# Editing a minibinder against a DUF2141 protein

The target is a DUF2141 domain-containing protein from Cytophagales.

Target sequence: MKQFKLIGIGILLIAFNSFAQEEKESINITLKIEGIKAQQGQLMIRVFNTNVNYPDQAFRDVIVDLKNEQSDIYKVENLPAGDYAIIIYQDLNSNNNIDIGMMGPEEPLGYSNNASNPYGPAPYESAKMSFQKDRMLTVTLK

Starting binder: PIKGMREIWKEQYKKRLVMVVYLMDKYIKNKYNGDGDGDENEEILKIIIKLLIHLYYYKKQYLN

A model of the two together, with the target as the first chain:
Amino acid sequence: MKQFKLIGIGILLIAFNSFAQEEKESINITLKIEGIKAQQGQLMIRVFNTNVNYPDQAFRDVIVDLKNEQSDIYKVENLPAGDYAIIIYQDLNSNNNIDIGMMGPEEPLGYSNNASNPYGPAPYESAKMSFQKDRMLTVTLK
Amino acid sequence: PIKGMREIWKEQYKKRLVMVVYLMDKYIKNKYNGDGDGDENEEILKIIIKLLIHLYYYKKQYLN
């Protein structure tokens, strides 16, 4: 009887659906950050999940005191799978805000997706990336 | 709390407007009165141009 092969296919499809559903529960973002000035101040990692809140109200903030930190690799853990834009700046005076002068940013600043804009915040759509699984990216602060 | 990035940029846009007017007035007065040397007046003009570029692109991108 060749019907037992079809039963095995059915079981495989059920396991595949369970496997695919598990992959969408949460994801981790691994960030390699280039351009940190000598270990000074704090690193602000700001994760945005909507255009409406970008660039002002982050969905997740990770703040790293750089006084005792030597790593250039950081993680944002346990995010829902989805689209995110990420802003990273080095807050040199630890006032939590990016310092902007008349000629643009005065602290190291970078965006996900290699987005940039010397004349204002980079657009959300330029910085947005899809994170449906764990993912690593490089952000260069300039 | 973390101050909104749009608010920070908008405040700098307003400061750039004031600075351009000030520097243009200084540049014109230097030329009219023969004040300042050529290197100083050239540097003032370079700053004016940089500020005008910042004003143009910020307005185009965020004030339309």
């Amino acid at each position: 009887m060749k019907q037992f092969k079809l039963i095995g296919i059915g079981i495989l499809l059920i396991a595949f659906n369970s496997f695919a559903q598990e992959e969408k529960e949460s994801i981790n973002i691994t960030l390699k950050i280039e351009g940190i000035k000598a270990q000074q101040g704090q690193l602000m990692i700001r994760v945005f999940n909507t255009n409406v809140n970008y660039p002002d109200q982050a969905f997740r903030d990770v703040i790293v005191d750089l006084k005792n930190e030597q790593s250039d690799i950081y993680k944002v853990e346990n995010l829902p799978a989805g689209d995110y834009a990420i802003i990273i700046y080095q807050d040199l005076n630890s006032n939590n805000n990016i310092d902007i002068g008349m000629m643009g940013p005065e602290e190291p600043l970078g965006y996900s997706n290699n987005a940039s804009n010397p004349y204002g915040p980079a657009p959300y759509e330029s910085a947005k990336m899809s994170f449906q699984k764990d993912r690593m990216l490089t952000v260069t602060l300039k | 709390p973390i101050k909104g990035m749009r608010e920070i940029w908008k405040e700098q846009y307003k400061k750039r407007l004031v600075m351009v007017v000030y520097l243009m007035d200084k540049y014109i007065k230097n030329k009219y009165n023969g004040d300042g040397d050529g290197d100083e007046n050239e540097e003032i003009l370079k700053i004016i141009i940089k500020l005008l570029i910042h004003l143009y692109y910020y307005k185009k991108q965020y004030l339309n």

Every structure and outcome here is a computed prediction, with no experimental measurement behind it.

## 1. Q61S

Problem: The binder's Q61, in helix 2, hydrogen-bonds to target N117. What happens with a shorter serine?

Solution: The candidate ranks worse. S61 has no steady target contact, probably for lack of reach, although the binder's Y62 picks up a bond to N117.

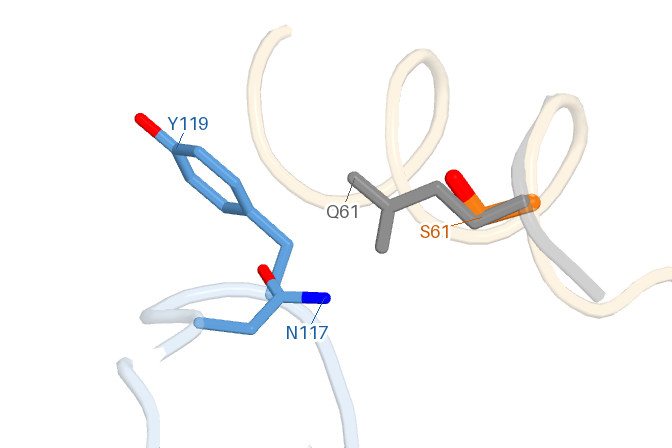
Q61S near target N117 and Y119, with the old side chain gray, the new one orange and target residues blue. In every panel, a dashed line is a polar contact in that particular model; the text goes by what most predictions agree on, which may be fewer bonds.

## 2. R6Y

Problem: In helix 1, the binder's R6 lies against target P55 and D56, forms a salt bridge with D56 and bonds to the backbone of Y54. How does tyrosine compare?

Solution: It ranks about the same, so R6 stays. Y6 keeps the packing and a backbone hydrogen bond to D56, suggesting that the salt bridge is dispensable.

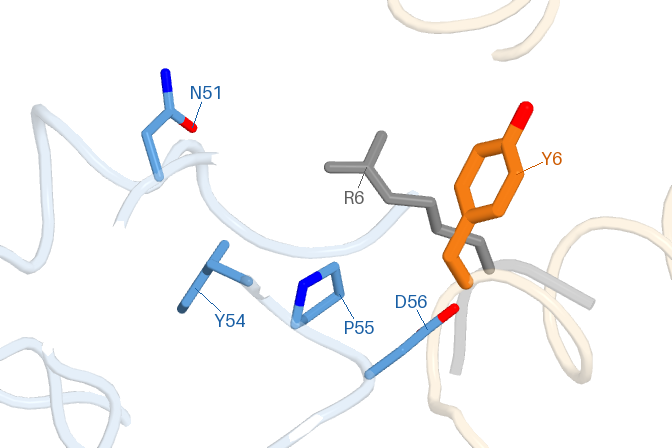
R6Y beside target Y54, P55 and D56.

## 3. M5D

Problem: The binder's M5, in helix 1, nestles among target P55, L109 and P121, with a backbone bond to D56. What does aspartate do here?

Solution: The edit is computed to be very unfavorable, and the model cannot place the binder reliably. Burying a charge among nonpolar residues is the likely cost.

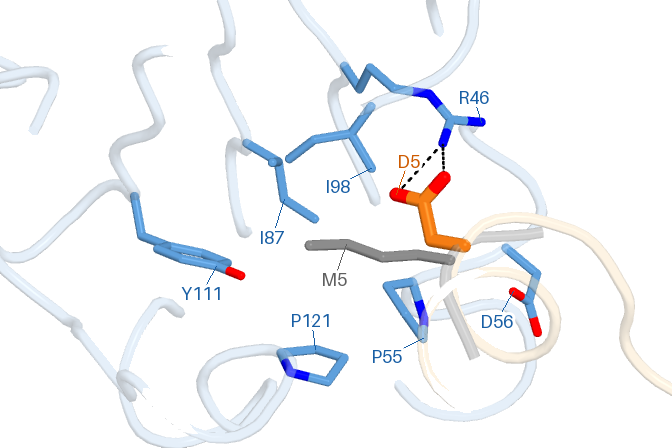
M5D with target P55, D56, I87, I98 and P121.

## 4. W9N

Problem: The binder's W9, in helix 1, spans target I100, G104, P105 and Y119 through P121. How does asparagine fare?

Solution: This candidate is far less likely to bind, by the model, and no dependable complex emerges. A small amide presumably cannot bridge these loops as the broad indole ring does.

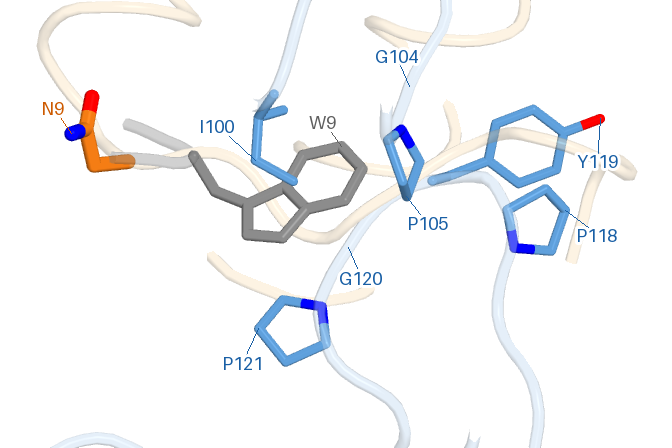
W9N overlaid on the earlier design's pose, with target I100, P105, Y119 and P121.

## 5. M5Q

Problem: What if the binder's M5, against target P55, L109 and P121, becomes glutamine?

Solution: The ranking is essentially unchanged, and M5 stays. Q5 touches target P55, I98 and P121 and hydrogen-bonds to Y111. Unlike aspartate, glutamine is neutral and near methionine's length, which may explain the tolerance.

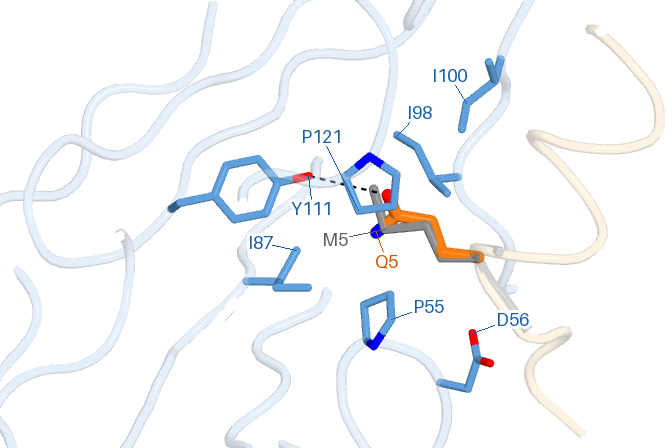
M5Q among target P55, I98, Y111 and P121.

## 6. I2P/R6F

Problem: The binder's I2, in the opening loop, rests on target strand residues M44 and R46, while its R6 pairs with target D56. What do proline and phenylalanine bring?

Solution: The pair ranks worse. P2 keeps R46 but loses M44, and F6 meets target P55, D56 and P121 without a salt bridge. Since tyrosine is tolerated at position 6, proline is a plausible cause, but neither edit is isolated.

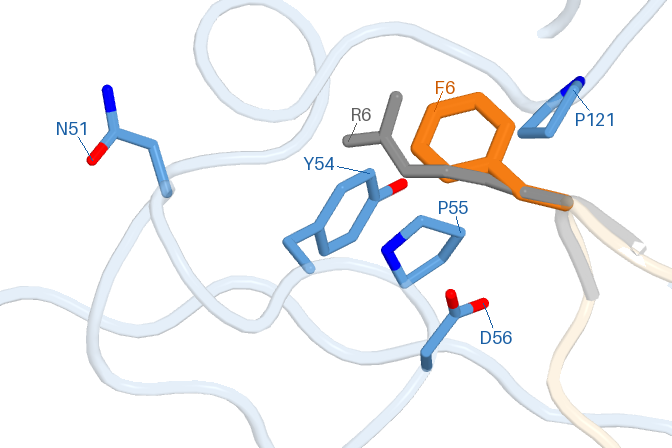
R6F near target P55, D56 and P121.

## 7. Q12F

Problem: In helix 1, the binder's Q12 touches target I100 and G101 and hydrogen-bonds to the backbone of I100 and M102. How does an aromatic ring compare?

Solution: The candidate is expected to be a weaker binder. F12 still touches I100 and G101, but its ring cannot make those bonds, which probably explains the drop.

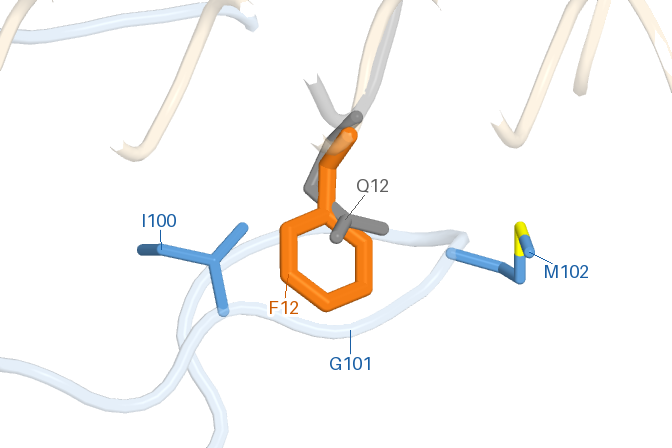
Q12F beside target I100, G101 and M102.

## 8. Q12L

Problem: What about leucine in place of the binder's Q12, facing the same target backbone?

Solution: It also ranks worse than the best design so far. L12 contacts target I100 and M102 without hydrogen bonds, and the binder's W9 and H54 lose some packing. Both replacements suggest that this backbone needs a polar partner.

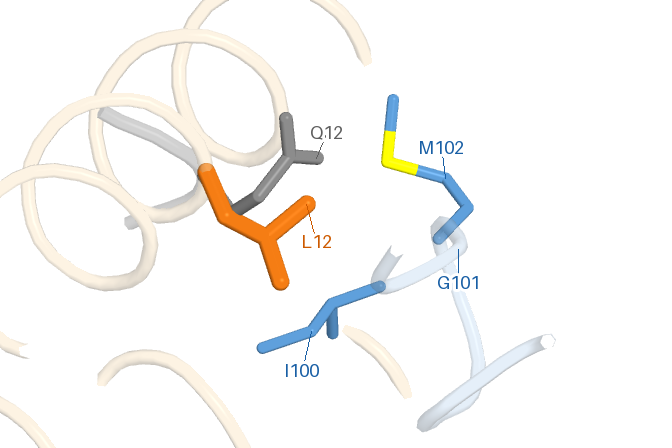
Q12L beside target I100, G101 and M102.

## 9. I2R

Problem: The binder's I2 leans on target M44 and R46. What does a positive charge do there?

Solution: The candidate ranks about level, so I2 stays. R2 forms a salt bridge with target D61 and bonds to the backbone of N96, but sits near the positive R46. Gains and costs may cancel.

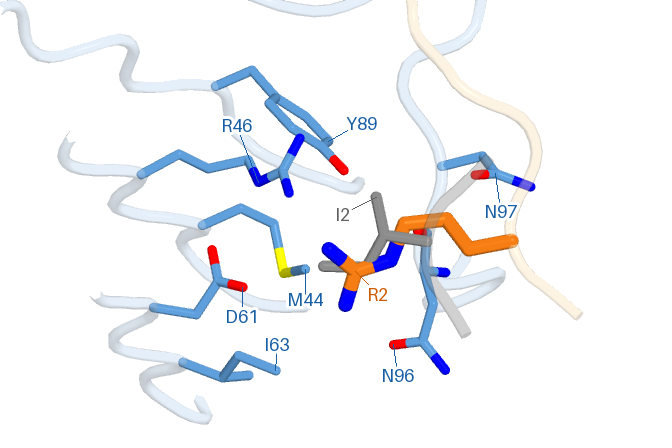
I2R with target M44, R46, D61 and N96.

## 10. Y62F

Problem: In helix 2, the binder's Y62 covers target G120 and P121 and hydrogen-bonds to the P121 backbone. What follows from removing its hydroxyl?

Solution: The edit is computed to be favorable and joins the best design so far. F62 keeps the packing without the bond. The contacts alone do not explain the gain, though the hydroxyl may cost more to strip of water than its bond repays.

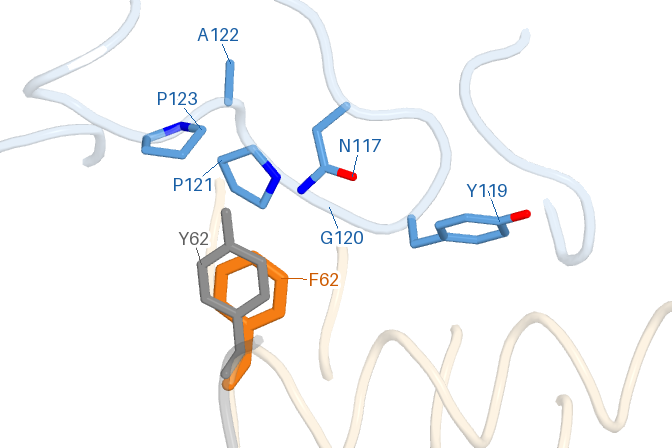
Y62F near target N117, G120 and P121.

## 11. Y58L

Problem: The binder's Y58, in helix 2, only grazes target Y119. How does leucine fare?

Solution: It ranks far worse. L58 remains marginal to the interface, while the binder's M5, R6 and W9 each lose some target contact. The tyrosine may support the binder's own structure and so position other residues.

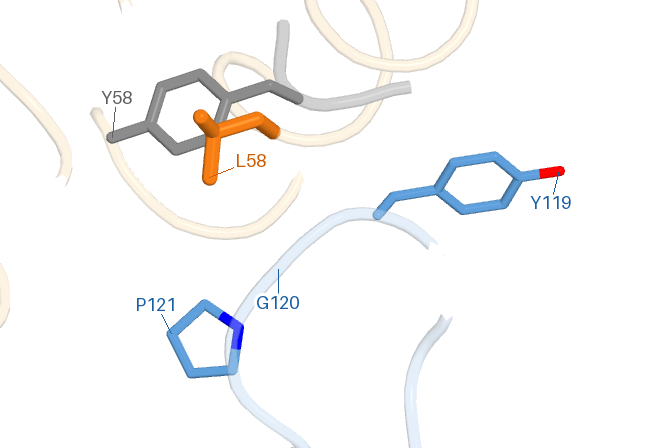
Y58L near target Y119, G120 and P121.

## 12. R6S

Problem: The binder's R6 engages target Y54, P55 and D56. What happens when it shrinks to serine?

Solution: The candidate is expected to be a stronger binder, and S6 is carried forward with F62. Serine keeps the backbone bond to D56 and replaces the salt bridge with a hydrogen bond. The binder's M5 trades target L109 for I87 and I98, so a smaller neighbor may let it settle better.

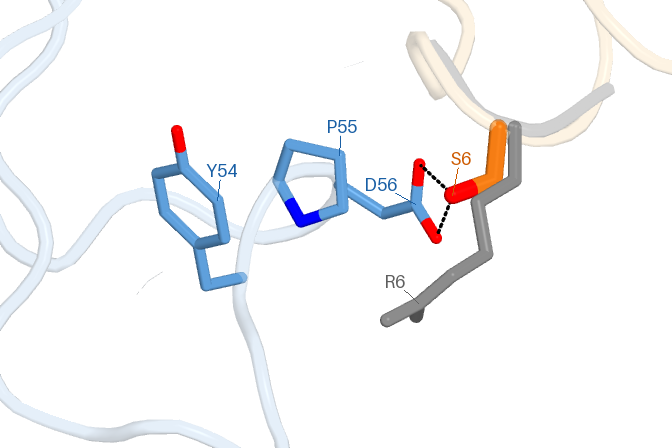
R6S beside target Y54, P55 and D56.

## 13. R16Q

Problem: The binder's R16, in helix 1, lies along target M102 and bonds to its backbone. How does glutamine compare?

Solution: Binding is less likely, by the model. Q16 makes the same contacts, so these leave the drop unexplained. Shifts elsewhere may matter: the binder's M5 loses target P121, and its Q12 switches a backbone bond from target I100 to G101.

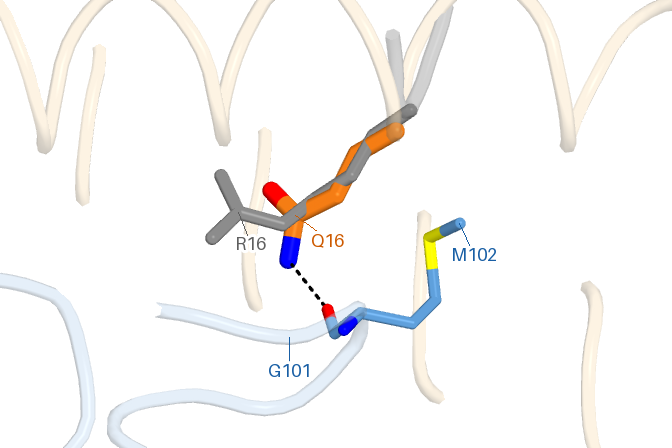
R16Q with target G101 and M102.

## 14. I8Y/K50Y

Problem: The binder's I8, in helix 1, touches target I100, and its K50, in helix 2, touches target M103. What if both become tyrosine?

Solution: The pair is computed to be very unfavorable. Y8 bonds to target N97 and Y50 to the M103 backbone, but the binder's K3, M5 and W9 lose contacts. Added bulk may disturb the fit, though neither edit can be singled out.

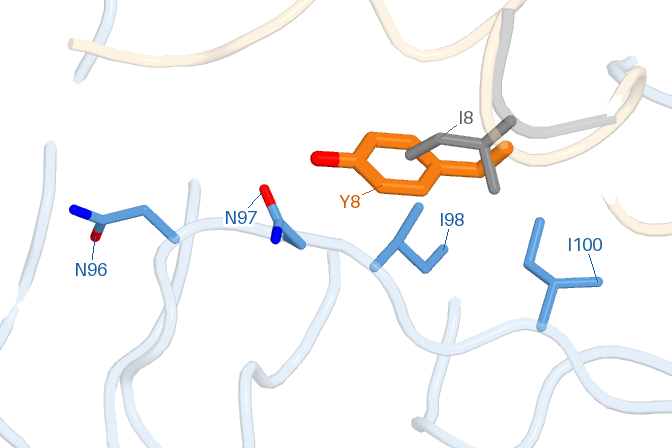
I8Y near target N97, I98 and I100.

## 15. M5Y/S6D

Problem: The binder's M5 now sits among target P55, I87, I98 and P121, and its S6 bonds to target D56. How do tyrosine and aspartate fare?

Solution: The candidate ranks far worse. Y5 adds contact with target I100 and a bond to Y111, while D6 puts a negative charge beside D56. Repulsion, crowding by the ring, or both could be responsible.

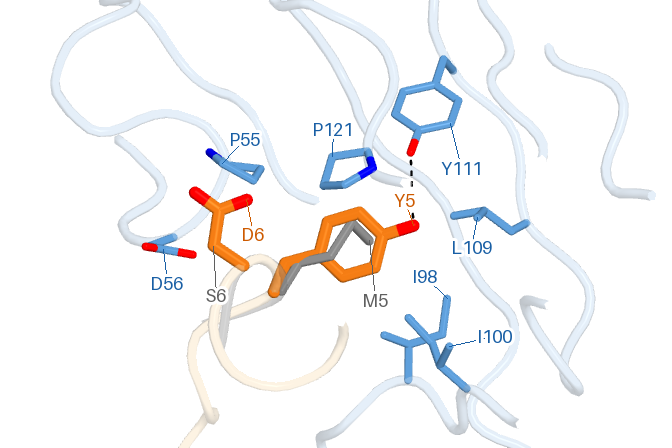
M5Y/S6D with target P55, D56, I100 and Y111.

## 16. Y57L/F62Y

Problem: In helix 2, the binder's Y57 meets target Y119, and its F62 covers target G120 and P121. What comes of leucine at 57 with tyrosine restored at 62?

Solution: The candidate is expected to be a weaker binder. L57 still meets Y119, and Y62 bonds to target N117 and the P121 backbone. The drop fits the earlier preference for F62, although L57 may contribute.

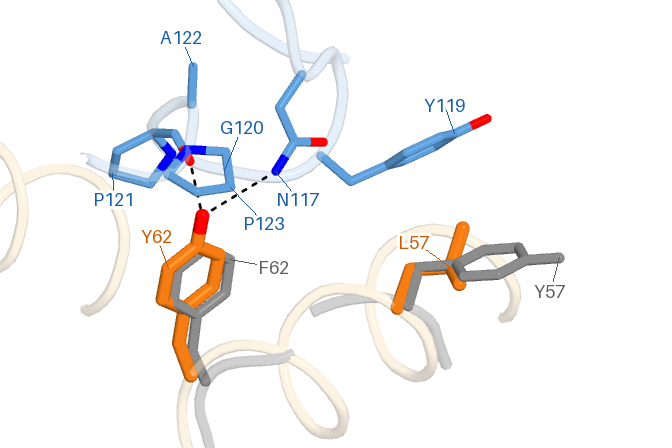
Y57L/F62Y near target N117, Y119, G120 and P121.

## 17. K50F/Y57E

Problem: The binder's K50 and Y57 rest against target M103 and Y119, respectively. What do phenylalanine and glutamate do in their places?

Solution: The pair ranks better, and both edits enter the best design so far. Each residue keeps its partner while some contacts elsewhere disappear, so the cause is unclear. Phenylalanine may suit the nonpolar M103, but the credit cannot be divided.

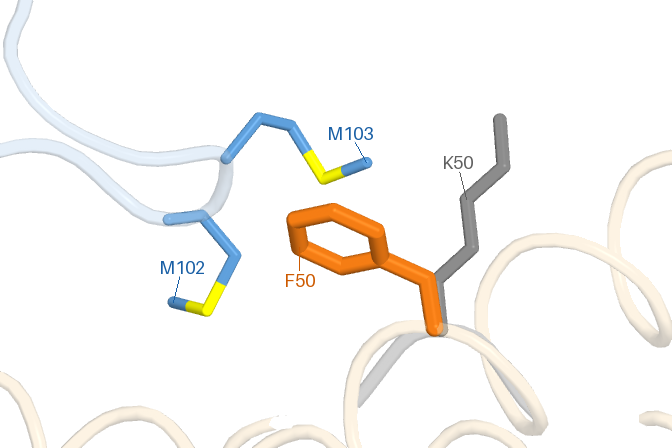
K50F beside target M102 and M103.

## 18. P1S

Problem: The binder's P1, at the tip of the opening loop, brushes target N96 and N97. What does serine do here?

Solution: The edit is computed to be neutral and is not kept. S1 makes equally faint contact, probably too little to matter.

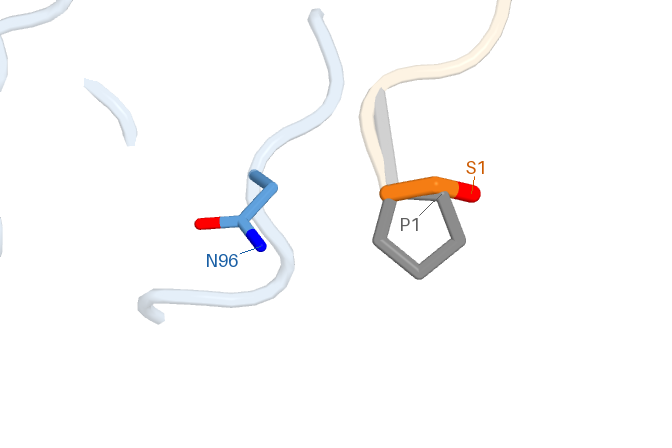
P1S near target N96.

## 19. I53E

Problem: The binder's I53, in helix 2, now makes only glancing contact with target Y119. How does glutamate compare?

Solution: It ranks about the same, so I53 stays. E53 lies against Y119 and hydrogen-bonds to it, but that bond may merely replace one with water.

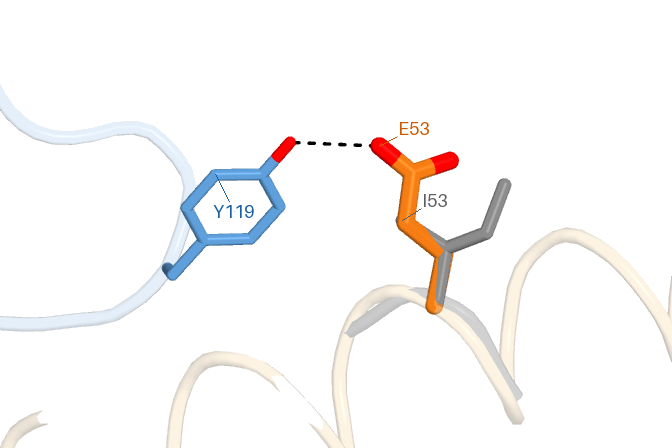
I53E beside target Y119.

## What this target wants

The overall best design carries R6S/K50F/Y57E/Y62F. It ranks far better than the start, and its interface is predicted with confidence.

Final binder: PIKGMSEIWKEQYKKRLVMVVYLMDKYIKNKYNGDGDGDENEEILKIIIFLLIHLYEYKKQFLN

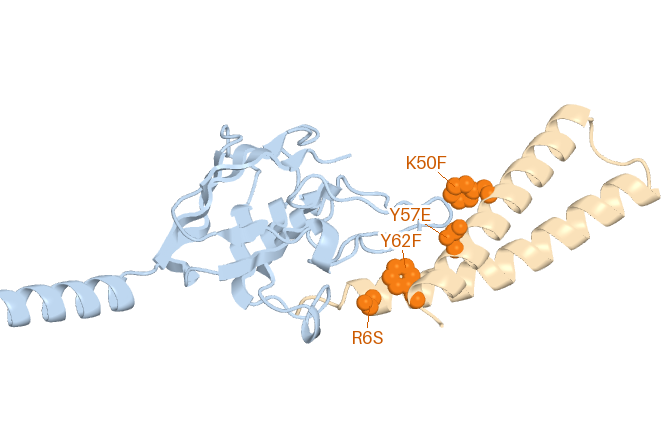
The whole final complex, with the target pale blue, the binder pale orange and side chains that differ from the start as orange spheres.

The predictions favor nonpolar packing across the target's loops, supported by well-placed hydrogen bonds. On the binder's helix 1, that means the broad ring of W9 between target I100 and P121, and a flexible, uncharged residue at position 5, either methionine or glutamine. A small serine is preferred at position 6, facing target D56. The binder's Q12 and R16 are worth keeping as donors to the backbone of target I100 and M102.

On helix 2, the predictions favor F62 over target G120 and P121, Q61 reaching target N117, and F50 together with E57 against target M103 and Y119. The binder's Y58 is best retained despite its slight contact, while positions 1, 2 and 53 each tolerate a polar replacement.

They disfavor aspartate at binder position 5, asparagine at 9 and nonpolar residues at 12, as well as the combinations I8Y/K50Y and M5Y/S6D. Extra contacts alone are a poor guide: both combinations add hydrogen bonds and rank far worse, whereas Y62F gives up its bond and ranks better.